The starting design is a 120-residue nanobody modelled against a WXG100 family type VII secretion target from Streptomyces. It rests on the target's helices, gripping with its CDR3 loop while CDR1, CDR2 and the framework cover a neighbouring patch. All structures and binding effects described here are computed, and none has been measured.

Target sequence: MASNISGADLEALNKLVNHFKSQKMNLESVFSGLNSASDESQAYWTGPLADKFRHEWASMKPHLQKIVDLLHEAHQASHTNHQNIHRATHGH

Starting nanobody: QVQLQESGGGLVQPGGSLRLSCAASGSISGIEYMGWYRQDPGKGRELVALIFTSGNTVYAGSVKGRFTISRDNAKNTVYLEMSSLKPEDTAVYYCNAKKKLKVLEDEDFWGQGTQVTVSS

In silico complex, binder last:
């Protein structure tokens, strides 16, 4: 039973749920924009420095994706916990 | 799986024209862009042209003004119209499709390549 969580704690948890969602969306926008710009830059930004950036960006992408995946998982988990606690405290 | 079938390569004289085609089939949902790369023996693949689902196009500086990429959405086919061909355009041309799985997780698919030879 989730008897250790007060109404103020439930409100704080809800804010965290919303924060995970909003920050995940912000990161997705930034990463999508950078990825598109990197691909398109092949047409007008050439040479060893440009090639190095694009190679390094390609190597970083899986690590950056893990951050997005983590925020998704955190949102899902915190949302599920919030709903379970809310249901248990408001079902009386 | 995305399958890409290229056609249209061949031998042409300098100043000539060719049209390459690339038909996509299979699980083509989620393709973000398609395009063409080319490769000389012993070198890496060089971008030639891309066409995005939005219709935006990107060209390498070496082909801008001479090559045109286009897409027939009904046939899931992209075309590369090559004109004013030079011996430097001689290469194996590869069709590419990039399928987006997650925001930074994508998958590249490649055709088998088609030879373009520009020689007198």
């Amino acid at each position: 039973m989730a008897s250790n969580i007060s109404g103020a704690d439930l409100e704080a948890l809800n804010k965290l749920v919303n924060h995970f969602k909003s920050q995940k969306m912000n990161l997705e926008s930034v990463f999508s924009g950078l990825n598109s710009a990197s691909d398109e830059s092949q047409a007008y930004w050439t040479g060893p420095l440009a090639d190095k950036f694009r190679h390094e960006w390609a190597s970083m992408k899986p690590h950056l994706q893990k951050i997005v995946d983590l925020l998704h998982e955190a949102h899902q988990a915190s949302h599920t916990n919030h709903q379970n606690i809310h249901r248990a405290t408001h079902g009386h | 799986q995305v399958q890409l079938q290229e056609s249209g390569g061949g031998l042409v004289q300098p100043g000539g024209s060719l049209r390459l085609s690339c038909a996509a089939s299979g699980s083509i949902s989620g393709i973000e862009y398609m395009g063409w790369y080319r490769q000389d023996p012993g070198k890496g693949r060089e971008l030639v042209a891309l066409i995005f689902t939005s219709g935006n196009t990107v060209y390498a500086g070496s082909v801008k003004g001479r090559f045109t990429i286009s897409r027939d959405n009904a046939k899931n086919t992209v075309y590369l119209e090559m004109s004013s061909l030079k011996p430097e355009d001689t290469a194996v041309y590869y069709c590419n499709a990039k399928k987006k799985l997650k925001v930074l997780e994508d998958e590249d698919f490649w055709g088998q390549g088609t030879q373009v030879t520009v020689s007198s």

Numbering runs sequentially along each chain, with no antibody scheme. In the nanobody's CDR3, Leu104 nestles among the target's Phe31, Asn35, Trp57, Lys61, Leu64 and Gln65. On either side, the nanobody's Lys102 and Asp106 form salt bridges with the target's Asp69 and Lys61, respectively. Nearby, the nanobody's Tyr33, Leu47, Phe52 and Val58 cover the target's Asp39, Glu40, Gln42 and Ala43. Each step alters the parent, meaning the best design so far.

## Step 1: L104Y

L104Y is predicted to destabilize the complex severely. The parent's leucine fills a largely hydrophobic pocket, and its backbone hydrogen-bonds to the target's Gln65. With tyrosine, no reliable pose emerges, perhaps because the long, rigid ring does not fit.

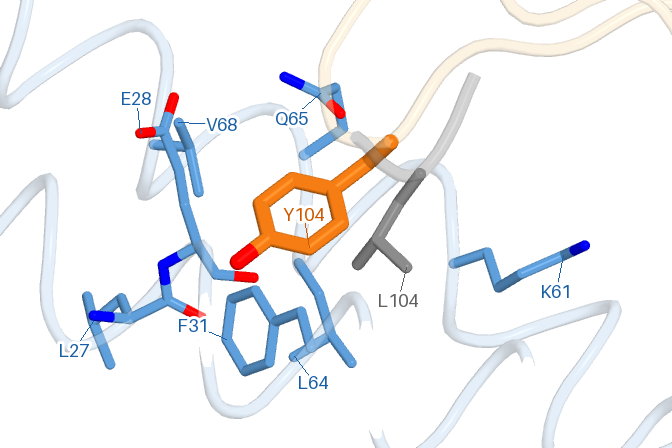
L104Y laid onto the parent's pose near the target's Phe31, Lys61 and Leu64, with the old side chain gray, the new one orange and target residues blue. In every panel, a dashed line is a polar contact in that particular model; only those that persist from model to model count as bonds in the text.

## Step 2: L104Y/E105H

With L104Y/E105H, computed binding again goes down sharply. The nanobody's Glu105 only grazes the target's Gln65, and putting histidine there does not rescue the tyrosine. The pose remains uncertain.

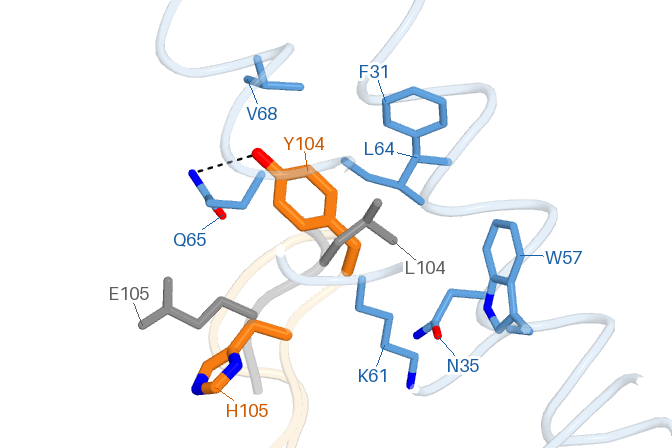
L104Y/E105H beside the target's Phe31, Trp57, Lys61 and Gln65.

## Step 3: Y59F/K98H

Y59F/K98H is expected to hurt. In the parent, CDR2's Tyr59 hardly reaches the target's Ala43, and CDR3's Lys98 sits near the like-charged target Lys61. Easing that repulsion sounds useful, but the variant has no dependable pose, and the two changes cannot be judged separately.

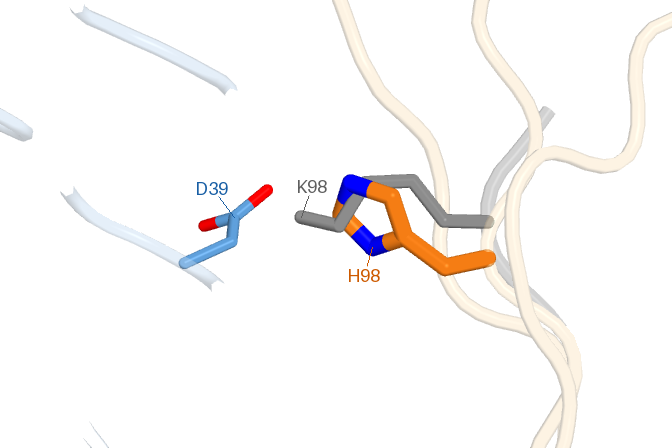
K98H with the target's Asp39.

## Step 4: L104F

Predicted affinity decreases steeply with L104F. Phenylalanine is hydrophobic and lacks tyrosine's hydroxyl, yet it too leaves the pose unresolved. This suggests that the ring itself suits the pocket poorly.

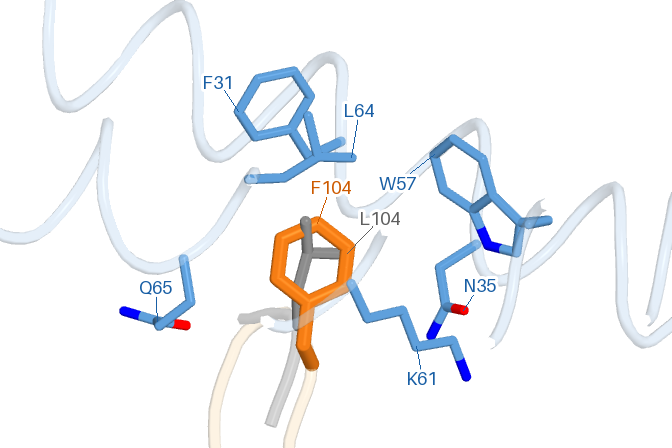
L104F among the target's Phe31, Trp57 and Leu64.

## Step 5: Y59A

Y59A is predicted to stabilize the complex. Both tyrosine and alanine merely brush the target's Ala43, so direct contacts do not explain the gain. The variant becomes the parent.

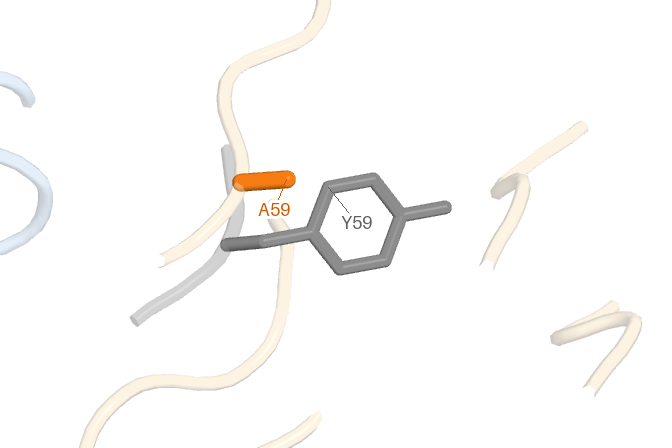
Y59A, with no target residue close enough to be drawn.

## Step 6: L104F

On the new parent, L104F is still expected to hurt badly. Leucine's snug packing again gives way to an unreliable pose, so Ala59 has not made the ring acceptable.

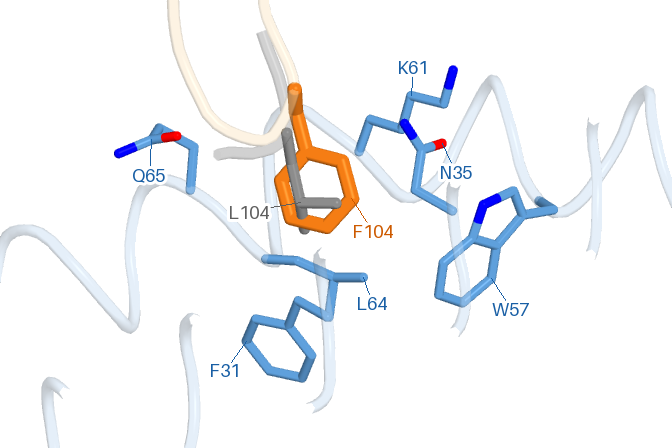
L104F with the target's Phe31, Asn35, Trp57 and Gln65.

## Step 7: K100S

K100S leaves computed binding about the same. In this parent, CDR3's Lys100 hydrogen-bonds to the target's Ser32, whereas the short serine makes no lasting contact. The nanobody's Lys98 gains a salt bridge to the target's Asp39, which may compensate. The parent stays.

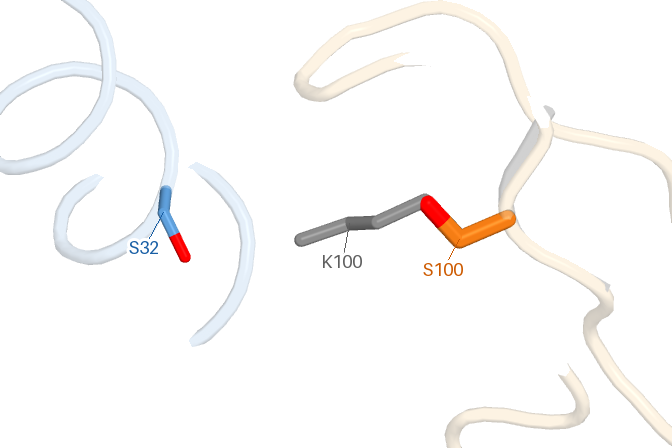
K100S with the target's Ser32.

## Step 8: K98N

K98N brings a large decrease in predicted affinity. Lys98 makes only glancing contact with the target's Asp39, asparagine holds none steadily, and the nanobody's Lys100 loses its bond to the target's Ser32. These small losses hardly explain the drop, though a positive charge may be useful near this acidic patch.

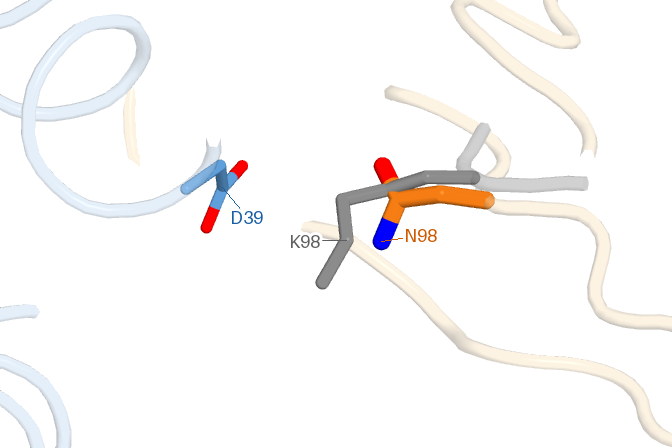
K98N with the target's Asp39.

## Step 9: F52Y

Computed binding goes up with F52Y. CDR2's Phe52 already lies against the target's Glu40, and tyrosine keeps that packing while adding a hydrogen bond, plausibly through its hydroxyl. The framework's Tyr37 also settles against the target's Gln42, although the nanobody's Lys100 lets go of the target's Ser32. F52Y joins Y59A in the parent.

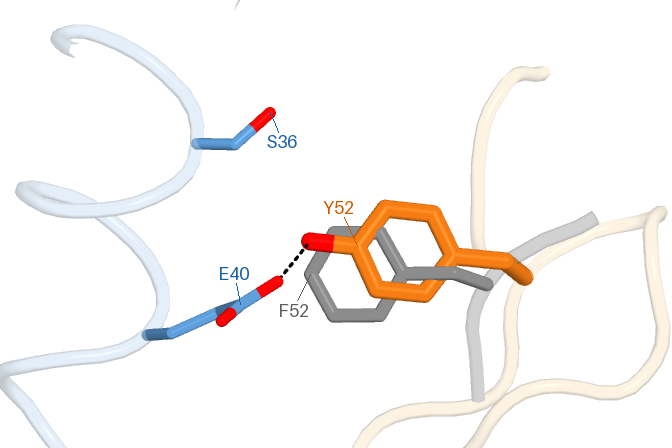
F52Y beside the target's Ser36 and Glu40.

## Step 10: K102H/L104Q

K102H/L104Q is predicted to destabilize the complex strongly, and its pose is uncertain. Mostly neutral histidine replaces the lysine paired with the target's Asp69, while polar glutamine replaces the pocket leucine. Either could be responsible.

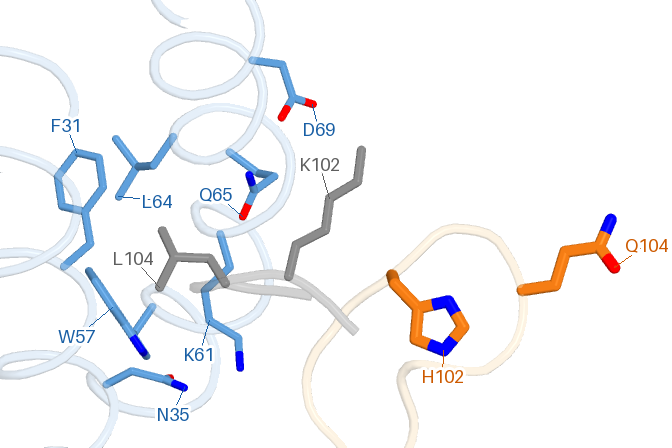
K102H/L104Q laid onto the parent's pose, with the target's Phe31, Trp57, Gln65 and Asp69.

## Step 11: L104M/D106Y

For L104M/D106Y, predicted affinity decreases. Flexible, nonpolar methionine preserves leucine's pocket contacts, and the nanobody's Val103 gains contacts with the target's Asn35 and Val68. Tyr106, however, gives up aspartate's salt bridge to the target's Lys61 and hydrogen bond to its Asn35. That loss is the likelier cause, though neither change is tested alone.

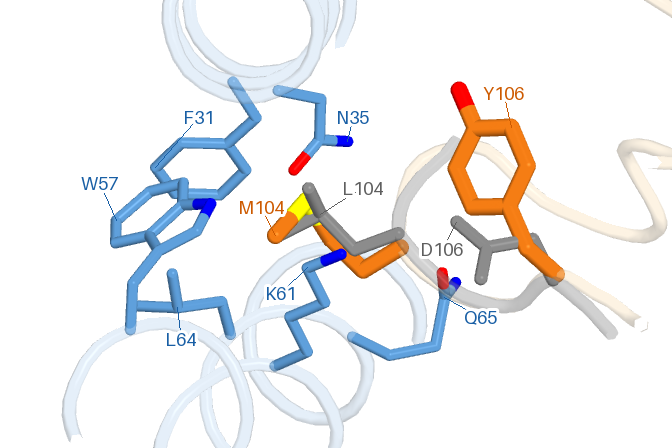
L104M/D106Y near the target's Phe31, Asn35, Trp57 and Lys61.

## Step 12: K102H/D106W

K102H/D106W is expected to hurt greatly. It removes the charges that pair with the target's Asp69 and Lys61 on either side of the pocket. Even with Leu104 intact, no trustworthy pose is found, suggesting that the leucine needs support.

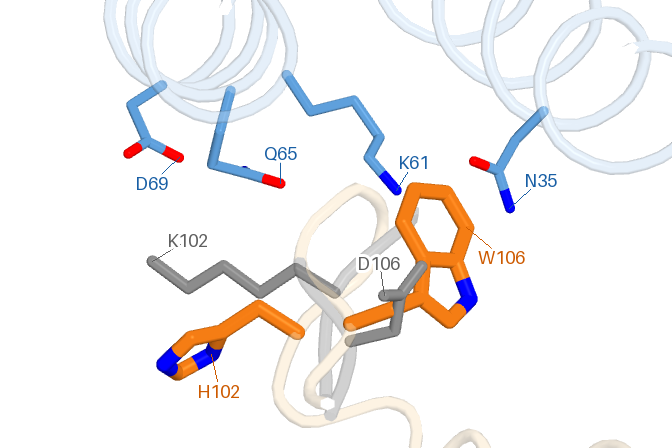
K102H/D106W with the target's Asn35, Lys61, Gln65 and Asp69.

## Step 13: Y33L/D106E

Y33L/D106E is expected to help. In CDR1, leucine loses tyrosine's hydrogen bond to the target's Asp39 but still packs there, now joined by the nanobody's Leu50. The longer Glu106 keeps aspartate's links to the target's Asn35 and Lys61, although it approaches the like-charged Asp39. Neither change can be credited alone, and both pass into the parent.

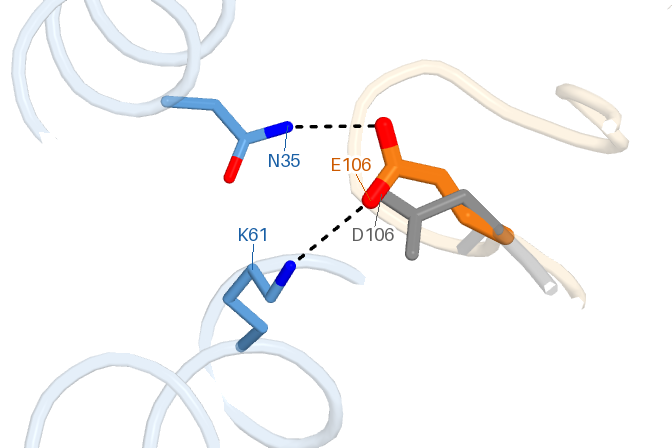
D106E with the target's Asn35 and Lys61.

## Step 14: Y52N/V58R

Computed binding goes down with Y52N/V58R. In CDR2, Arg58 keeps valine's packing on the target's Glu40 and adds a salt bridge, but Asn52 loses tyrosine's hold on that residue. The nanobody's Tyr37 and Leu50 also lose their packing on the target's Gln42 and Asp39. One new charge pair apparently cannot replace this broad contact.

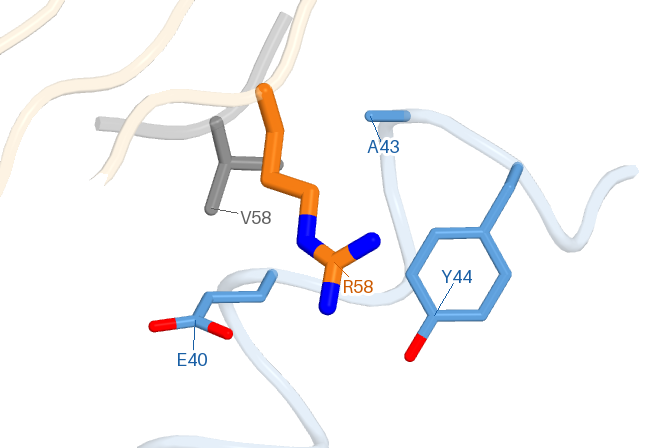
V58R with the target's Glu40, Ala43 and Tyr44.

## Step 15: L33F/L104F

A large destabilization is predicted for L33F/L104F. Rings replace the leucines at the target's Asp39 and in its pocket, and the pose cannot be trusted. L104F alone did much the same on earlier parents, so this says little about Phe33.

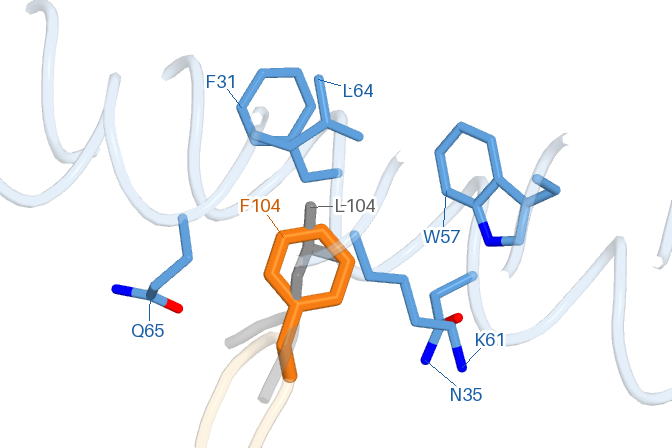
L104F against the target's Phe31, Trp57, Lys61 and Leu64.

## Step 16: K102T

K102T sends computed binding far down. Threonine still packs on the target's Gln65 and adds a hydrogen bond to it, while the nanobody's Leu104 and Glu105 gain packing there too. But the salt bridge to the target's Asp69 is gone, which suggests that lysine's charge and reach outweigh those extra contacts.

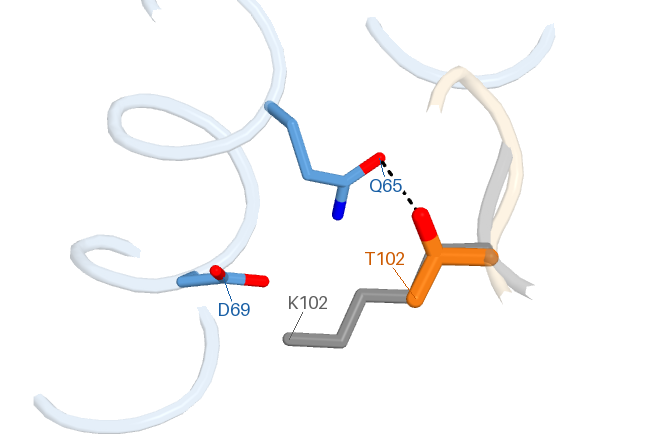
K102T with the target's Gln65 and Asp69.

## Step 17: L104D

With L104D, predicted affinity decreases drastically and no convincing pose remains. Aspartate offers little of leucine's nonpolar surface, and burying its charge beside the target's Phe31, Trp57 and Leu64 would probably be costly.

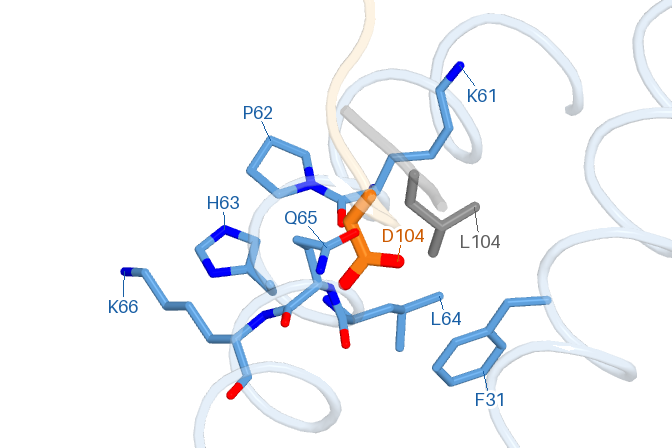
L104D laid onto the parent's pose, with the target's Phe31, Lys61, Leu64 and Gln65.

## What this target wants

The best design is the parent from step 13, carrying Y33L/F52Y/Y59A/D106E. Its predicted affinity is far higher than the starting design's, and its interface is modelled with confidence.

Final nanobody: QVQLQESGGGLVQPGGSLRLSCAASGSISGIELMGWYRQDPGKGRELVALIYTSGNTVAAGSVKGRFTISRDNAKNTVYLEMSSLKPEDTAVYYCNAKKKLKVLEEEDFWGQGTQVTVSS

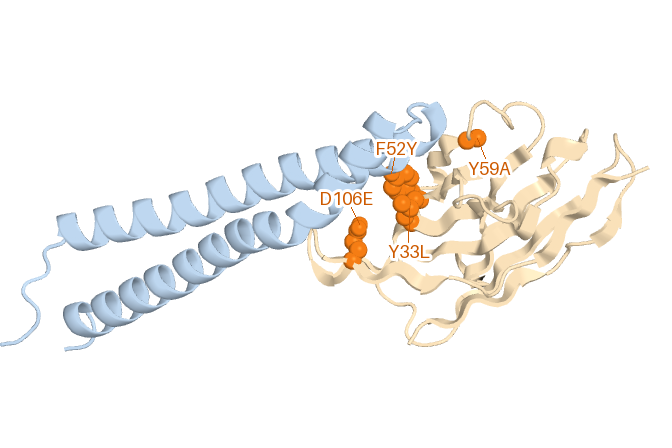
The final complex, with the target pale blue, the nanobody pale orange and the side chains changed by Y33L/F52Y/Y59A/D106E as orange spheres.

The predictions favor leucine at nanobody position 104, in the pocket lined by the target's Phe31, Trp57 and Leu64. Methionine keeps the contacts but shows no benefit in the one pairing tried. Around that anchor, they favor lysine at 102 for the target's Asp69 and an acidic side chain at 106 for its Lys61 and Asn35.

On the neighbouring patch, they favor tyrosine at nanobody position 52, which both packs on and hydrogen-bonds to the target's Glu40. The nanobody's Leu33, Tyr37, Leu47, Leu50 and Val58 complete the cover from the target's Asp39 to Ala43. Alanine at 59 and lysine at 98 are also preferred, for less evident reasons, while Lys100 appears replaceable.

The predictions argue against aromatic, polar or charged side chains at nanobody position 104, against giving up the salt bridges beside it, and against trading broad packing for a single charge pair.